The target is a predicted transcriptional regulator from Eggerthellaceae, possibly a single domain of it.

Target sequence: MDIRKALGLRIKELREERDLPQRAFAEASGLDRSYLAAIENGQINVGIKTVERIAAGFGISVEQLFKGI

Starting nanobody, numbered sequentially along the chain: EVQLLESGGGEVQPGGSLRLSCAASGFLSEALFMSWYRQAPGKQREWVSVIFRNGVISYAESVKGRFTISRDNAKNTLYLQMSSLRAEDTAVYYCARYLRDSGGRYYKSWGQGTLVTVKP

The predicted pose of the binder on its target:
Amino acid sequence: MDIRKALGLRIKELREERDLPQRAFAEASGLDRSYLAAIENGQINVGIKTVERIAAGFGISVEQLFKGI
Amino acid sequence: EVQLLESGGGEVQPGGSLRLSCAASGFLSEALFMSWYRQAPGKQREWVSVIFRNGVISYAESVKGRFTISRDNAKNTLYLQMSSLRAEDTAVYYCARYLRDSGGRYYKSWGQGTLVTVKP
């Protein structure tokens, strides 16, 4: 599986587990909602700073974000 | 053990205001984020608002400008100030708290709900 798609699915899974819509999580992560949607769909080569923001938004480590990838 | 108890629901006329409270038996400051949800009869539970530990707040479009979420960590209480209430706002309102337990497992708690009825 493409790593962009794997990360996108993981982010979507973690967000939905928390019952958060994309807009709420994007705001928490300092991201534009459409950009988060593209990330979740595996369409973005995500930079390491954005990965760090997403992990912080979930309250987890970067290691935990990539668990199972 | 952490329990959440909502209060402040009741009957109100259209255009009226209510303040909902969510009292926690544990520390609110330990939550990753806290949310309000609501469920009208015959409908799916719908997200209303969230406040994150870092203070970031978000609202559902249907309540933006009318509802305000806040918390008081000293009183261990989450609030939802509702104004300009409409018939569509009639629902049971629930608070939820999201945190990690001591084993690192992700965990959420729900309150029992408080009924808000907006009557013509």
């Amino acid at each position: 599986m493409d790593i962009r798609k794997a990360l996108g699915l993981r982010i979507k899974e973690l967000r939905e587990e928390r019952d958060l819509p994309q807009r709420a999580f994007a705001e928490a992560s300092g991201l534009d909602r459409s950009y988060l949607a593209a990330i979740e769909n595996g369409q973005i080569n995500v930079g390491i700073k954005t990965v760090e923001r997403i992990a912080a938004g979930f309250g987890i480590s970067v290691e935990q974000l990539f668990k199972g990838i | 053990e952490v329990q959440l108890l909502e209060s402040g629901g009741g009957e109100v006329q259209p255009g009226g205001s209510l303040r909902l409270s969510c009292a926690a038996s544990g520390f609110l400051s330990e939550a990753l984020f806290m949310s309000w949800y609501r469920q009208a009869p015959g409908k799916q539970r719908e997200w209303v608002s969230v406040i994150f530990r870092n203070g970031v707040i978000s609202y559902a479009e249907s309540v933006k400008g009318r509802f305000t979420i806040s918390r008081d960590n000293a009183k261990n209480t989450l609030y939802l100030q509702m104004s300009s209430l409409r018939a569509e706002d009639t629902a049971v309102y629930y608070c939820a708290r999201y945190l990690r337990d001591s084993g690192g497992r992700y965990y959420k708690s729900w309150g029992q709900g408080t009924l808000v009825t907006v009557k013509p």

All structures and binding effects here are computed, not measured.

## Mutant 1

The binder's Phe52 rests against target Leu20 and Ala28, and its Lys108 forms a salt bridge with target Asp19. Would Phe52Asn/Lys108Arg be expected to give a better binder than the starting design?

Prediction: No, a worse one. No reliable bound structure emerges. Polar asparagine may suit the hydrophobic patch poorly, though either substitution could be responsible.

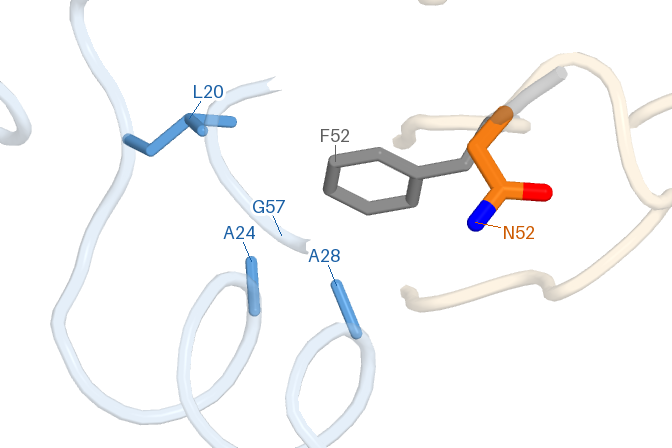
Phe52Asn with target Leu20, Ala24 and Ala28, showing the old side chain in gray, the new in orange and target residues in blue. Here and below, any dashes link polar atoms that lie close in one sampled model; the discussion ignores those that don't recur across predictions.

## Mutant 2

Binder Val50 lies against target Leu20, while binder Arg100 grazes target Gly59, Ile60 and Gln64. Should we anticipate weaker binding from Val50Ile/Arg100His?

Prediction: No, comparable binding, so neither substitution is kept. Ile50 only brushes target Leu20 and Ala24, while His100 meets target Gly59 and hydrogen-bonds to its backbone. Gain and loss may cancel.

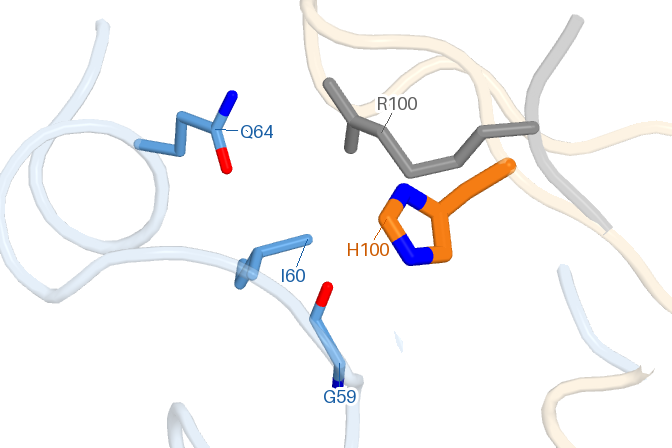
Arg100His with target Gly59, Ile60 and Gln64.

## Mutant 3

In the binder's CDR2, Asn54 skims target Ala28, and Val56 sits against target Glu27 and Ala28. Does Asn54Phe/Val56His tighten or loosen the modelled complex?

Prediction: It loosens it. The binder's placement becomes uncertain, perhaps because larger rings fit poorly against this target helix.

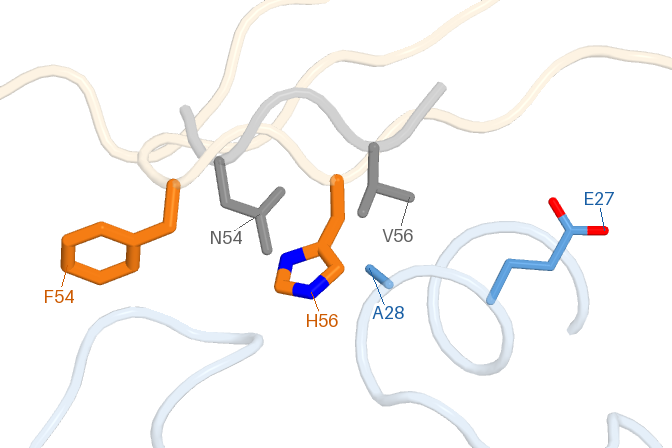
Asn54Phe/Val56His with target Glu27 and Ala28.

## Mutant 4

In CDR3, Tyr106 leans on target Arg18, while Tyr107 has no lasting target contact. Would Tyr106Gln/Tyr107Phe improve predicted binding?

Prediction: No, it is equivalent, and the starting design stays. Gln106 still touches target Arg18 and hydrogen-bonds to the target's Phe58 backbone, while binder Tyr98 gains a hydrogen bond to the Arg18 backbone. These additions bring no evident benefit.

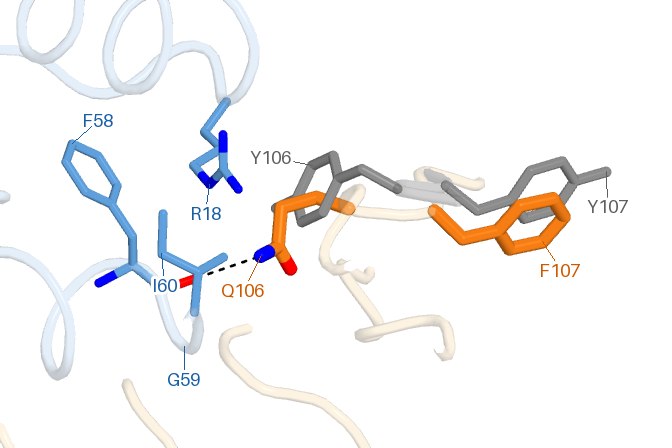
Tyr106Gln/Tyr107Phe with target Arg18 and Phe58.

## Mutant 5

Binder Val50 and Val56 together cover target Leu20, Glu27 and Ala28. Is Val50Ala/Val56Arg expected to bind less well than the best design so far?

Prediction: Yes, less well, with no dependable binding arrangement. Alanine may leave a gap beside target Leu20, and arginine may be too bulky despite the opposite charge on target Glu27.

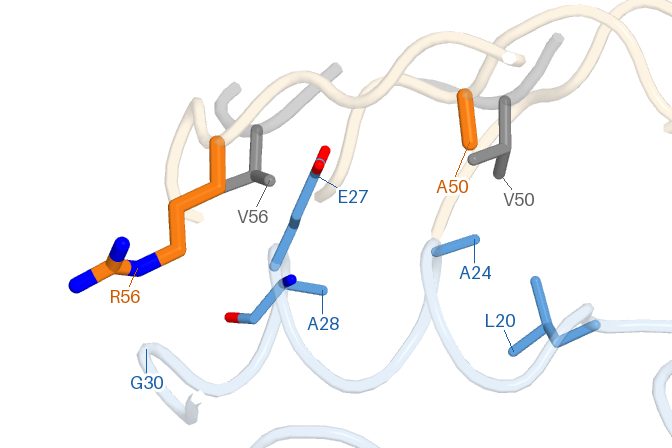
Val50Ala/Val56Arg with target Leu20, Glu27 and Ala28.

## Mutant 6

In CDR3, Tyr98 lies against target Arg18 and hydrogen-bonds to target Asp19, which also pairs with binder Lys108. Does Tyr98Arg/Lys108Thr make the computed complex tighter or looser?

Prediction: Looser, and the new contacts cannot be assigned. Threonine cannot form the salt bridge, a plausible cost, but the two effects are not separated.

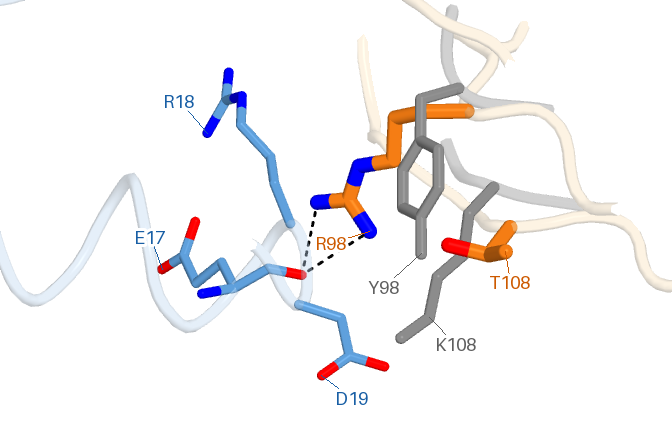
Tyr98Arg/Lys108Thr with target Glu17, Arg18 and Asp19.

## Mutant 7

Phe33 in CDR1 covers target Arg18 and Leu20, and binder Lys108 pairs with target Asp19. Would Phe33Thr/Lys108Thr be expected to make a better binder?

Prediction: No, a worse one, without a clear position on the target. Two short threonines probably give up both aromatic packing and charge pairing.

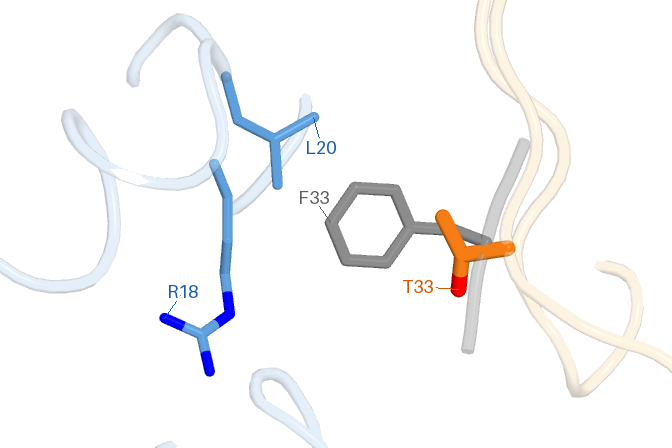
Phe33Thr with target Arg18 and Leu20.

## Mutant 8

Binder Phe52 touches target Leu20 and Ala28, and binder Tyr98 engages target Arg18 and Asp19. Should we anticipate weaker binding from Phe52Val/Tyr98His?

Prediction: Yes, weaker binding. The bound geometry is unresolved, but the smaller side chains may fall short of surfaces the original rings reach.

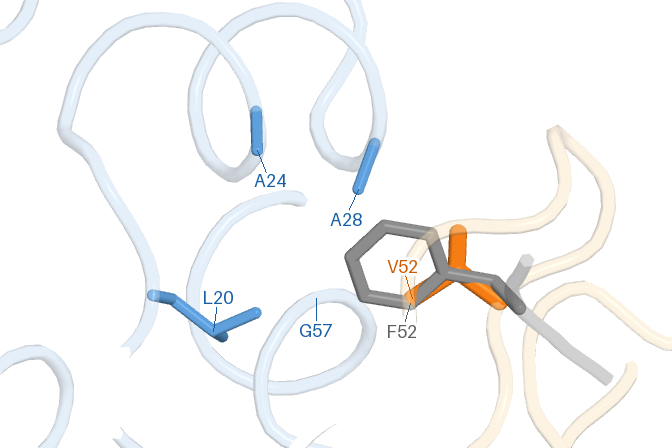
Phe52Val with target Leu20, Ala24 and Ala28.

## Mutant 9

Phe52Ile/Tyr98Leu replaces the same binder rings, over target Arg18 to Leu20 and Ala28, with branched hydrophobic side chains. Does the modelled complex tighten or loosen?

Prediction: It loosens, leaving no trustworthy structure. Hydrophobicity alone seems insufficient at one or both positions.

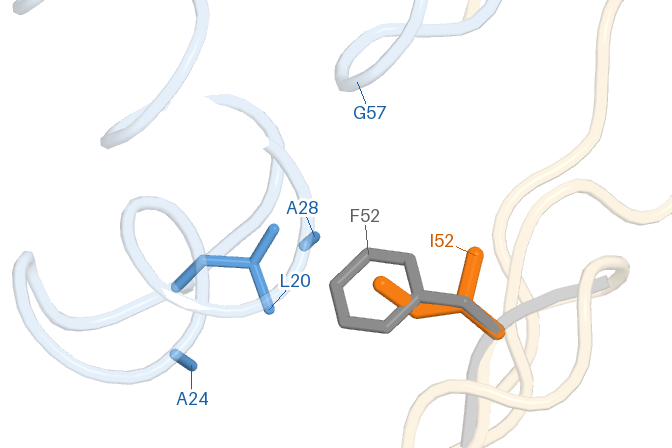
Phe52Ile with target Leu20, Ala24 and Ala28.

## Mutant 10

Binder Phe33 and Tyr106 both touch target Arg18, and Phe33 also reaches target Leu20. Would Phe33Leu/Tyr106Gln improve predicted binding?

Prediction: No, it is about the same and is not adopted. Leu33 touches only target Arg18, and binder Val56 loses contact with target Glu27. A hydrogen bond from Gln106 to target Arg18 may compensate.

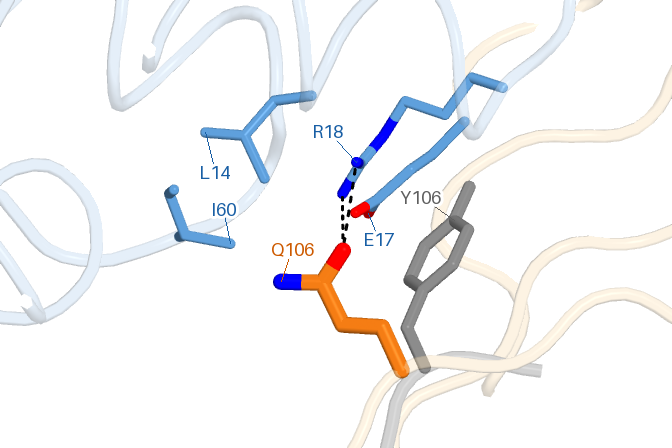
Tyr106Gln with target Glu17, Arg18 and Ile60.

## Mutant 11

In CDR3, Gly103 makes no persistent target contact, while Tyr106 rests on target Arg18. Is Gly103Ser/Tyr106Gln expected to bind less well?

Prediction: No, far better, and it becomes the best design so far. Gln106 hydrogen-bonds to target Arg18 and the backbone of target Phe58 and Gly59, although binder Tyr98 loses its bond to target Asp19. Ser103 has no steady target partner. Since Gln106 brought no gain in its earlier pairings, serine may help by shaping the loop that presents it.

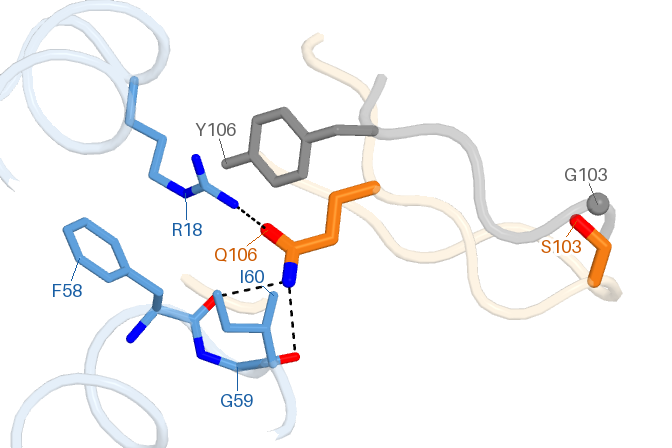
Gly103Ser/Tyr106Gln with target Arg18, Phe58 and Gly59.

## Mutant 12

Binder Phe33 covers target Arg18 and Leu20, and binder Gln106 now bonds to target Arg18, Phe58 and Gly59. Does Phe33Val/Gln106Ile tighten or loosen the modelled complex?

Prediction: It loosens it greatly, and no convincing arrangement remains. Isoleucine's side chain cannot hydrogen-bond, and valine probably covers less of the target than the ring does.

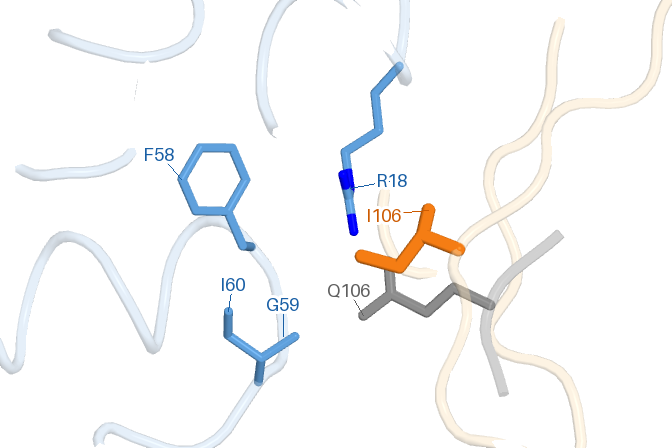
Gln106Ile with target Arg18, Phe58 and Gly59.

## Mutant 13

Binder Tyr59 hydrogen-bonds through its backbone to target Arg23, while binder Phe33 sits on target Arg18 and Leu20. Would Phe33Val/Tyr59Phe be expected to give a better binder?

Prediction: No, a far worse one, with uncertain contacts. Phenylalanine could retain a backbone bond, so suspicion falls mainly, without proof, on Phe33Val.

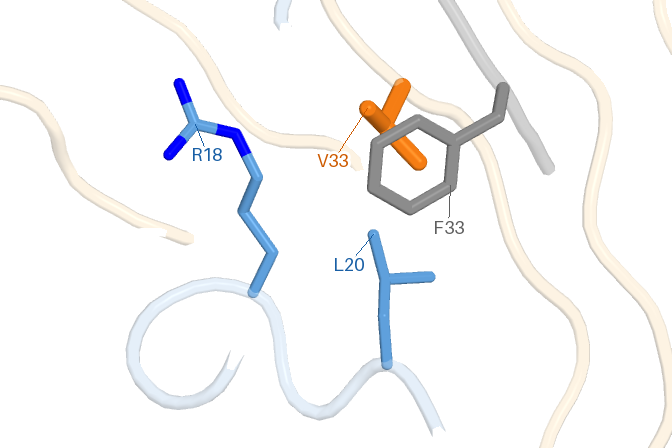
Phe33Val with target Arg18 and Leu20.

## Mutant 14

Arg53 in CDR2 has no stable target contact, and binder Tyr98 lies against target Arg18. Should we anticipate weaker binding from Arg53Gln/Tyr98Arg?

Prediction: No, better binding, and both substitutions are carried forward. Arg98 forms a salt bridge with target Glu17 and touches target Arg18 despite their like charges. Gln53 gains no steady contact. The bridge may outweigh the repulsion in this setting, which, unlike mutant 6, includes binder Ser103, Gln106 and Lys108.

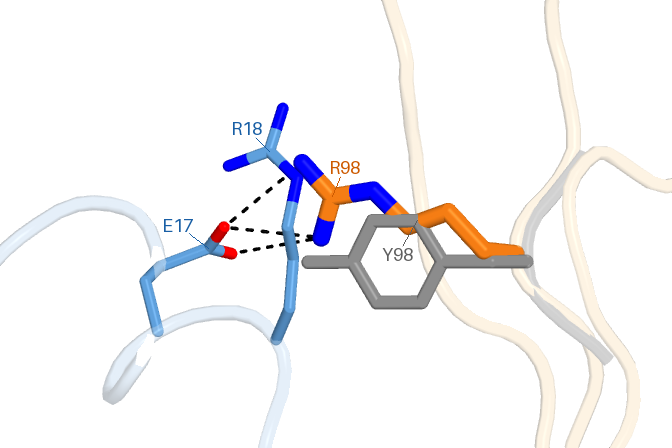
Tyr98Arg with target Glu17 and Arg18.

## Mutant 15

Binder Arg98 pairs with target Glu17, and binder Gln106 links target Arg18, Phe58 and Gly59. Does Arg98Tyr/Gln106Ser make the computed complex tighter or looser?

Prediction: Much looser. Tyr98 hydrogen-bonds to the target's Asp19 and Arg18 backbone, but the Glu17 salt bridge disappears, as does one between binder Arg45 and target Asp19. Ser106 bonds only to target Arg18, apparently too short to reach the target's Phe58 and Gly59 as well.

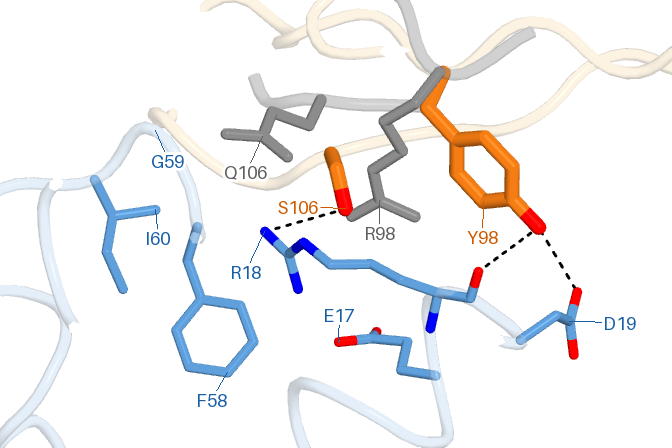
Arg98Tyr/Gln106Ser with target Glu17, Arg18, Asp19, Phe58 and Gly59.

## Mutant 16

Binder Phe33 and Arg98 together contact target Glu17, Arg18 and Leu20. Would Phe33Pro/Arg98Thr improve predicted binding?

Prediction: No, it is far worse, and the binder cannot be placed reliably. Threonine lacks the charge for a salt bridge, while proline removes the aromatic surface and may distort CDR1.

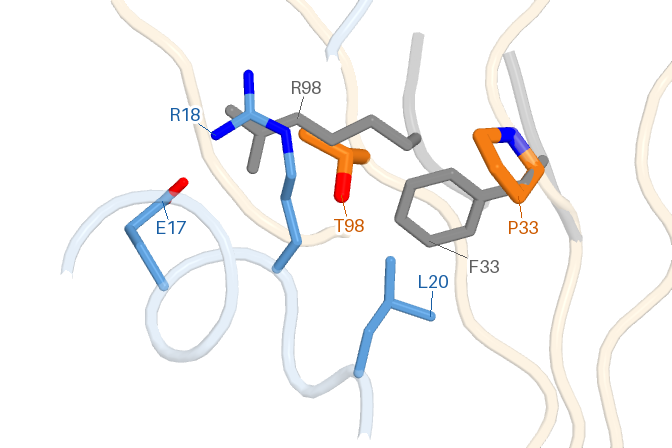
Phe33Pro/Arg98Thr with target Glu17, Arg18 and Leu20.

## Mutant 17

Ile57 in CDR2 grazes target Glu27, while binder Gln106 bonds to target Arg18, Phe58 and Gly59. Is Ile57Arg/Gln106Asp expected to bind less well?

Prediction: Yes, far less well, with no settled geometry. Both new charges look complementary to the target, but aspartate is shorter than glutamine and lacks its hydrogen-bond donor, which may matter more.

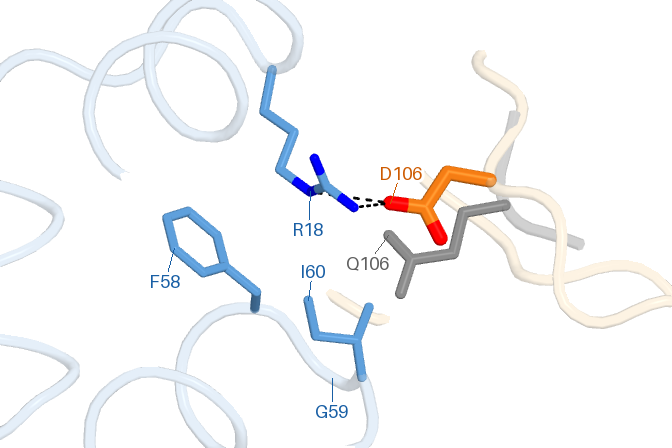
Gln106Asp with target Arg18, Phe58 and Gly59.

## Mutant 18

Ser58 in CDR2 touches target Ala24 and hydrogen-bonds to target Glu27, while binder Arg98 pairs with target Glu17. Does Ser58Thr/Arg98Ala tighten or loosen the modelled complex?

Prediction: It loosens it sharply, leaving the contacts undefined. Losing arginine's charge and reach is a likely cause, although threonine's extra methyl group could also crowd the target helix.

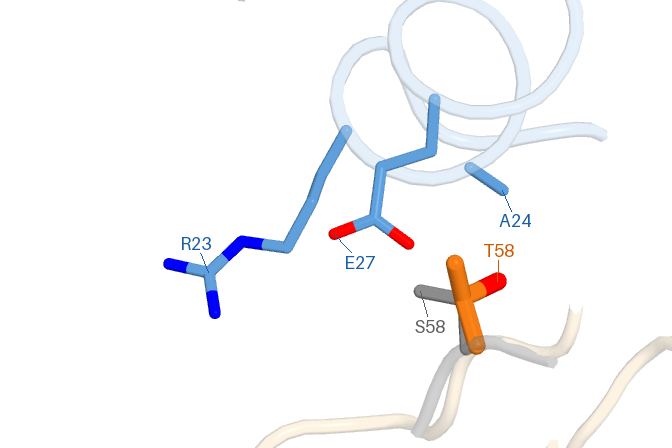
Ser58Thr with target Arg23, Ala24 and Glu27.

## Mutant 19

Binder Phe33 rests on target Arg18 and Leu20, and binder Arg98 engages target Glu17 and Arg18. Would Phe33Arg/Arg98Lys be expected to make a better binder?

Prediction: No, a far worse one, with no credible bound structure. Arg33 would bring positive charge near target Arg18 and hydrophobic Leu20, and lysine may not reproduce arginine's salt-bridge geometry.

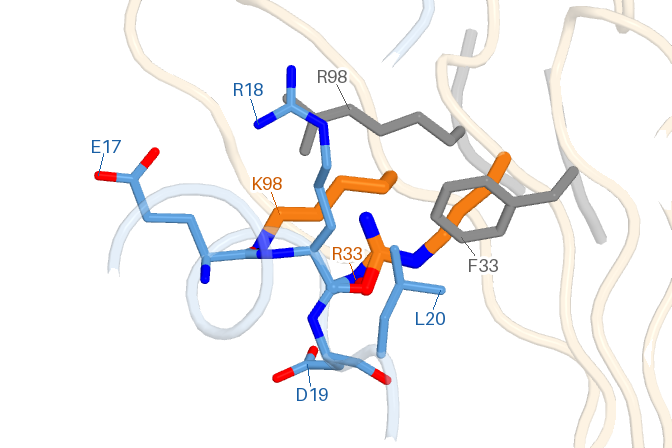
Phe33Arg/Arg98Lys with target Glu17, Arg18, Asp19 and Leu20.

## What the predictions favor

The best design overall is mutant 14, carrying Arg53Gln/Tyr98Arg/Gly103Ser/Tyr106Gln. It is predicted to bind far better than the starting design, with moderate confidence in its modelled interface.

Final sequence: EVQLLESGGGEVQPGGSLRLSCAASGFLSEALFMSWYRQAPGKQREWVSVIFQNGVISYAESVKGRFTISRDNAKNTLYLQMSSLRAEDTAVYYCARRLRDSSGRQYKSWGQGTLVTVKP

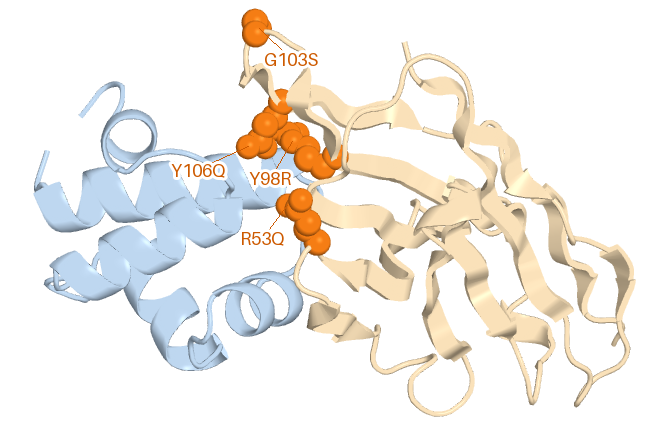
The final complex, with the target pale blue, the binder pale orange and the substituted side chains as orange spheres.

The predictions favor aromatic cover for the target's hydrophobic patch of Leu20, Pro21, Ala24 and Ala28, supplied by binder Phe33, Trp47 and Phe52. The binder's compact Val56 and Ser58 fit alongside target Glu27, while its Tyr59 backbone and Glu61 engage target Arg23.

They also favor positive partners for two acidic target residues: binder Arg98 for Glu17, and binder Arg45 and Lys108 for Asp19, whose backbone bonds to binder Tyr37. At binder position 106, glutamine's long, neutral amide links target Arg18 to the backbone of target Phe58 and Gly59. Gln106 brings a predicted gain only with Ser103, and Arg98 arrives with Gln53, so these pairs are best kept together.

The changes to avoid are small or charged residues at binder position 33, loss of the ring at 52, bulky residues at 56, loss of charge at 98 or 108, and replacement of Gln106. Each appears only alongside a second substitution, so its individual cost remains an inference.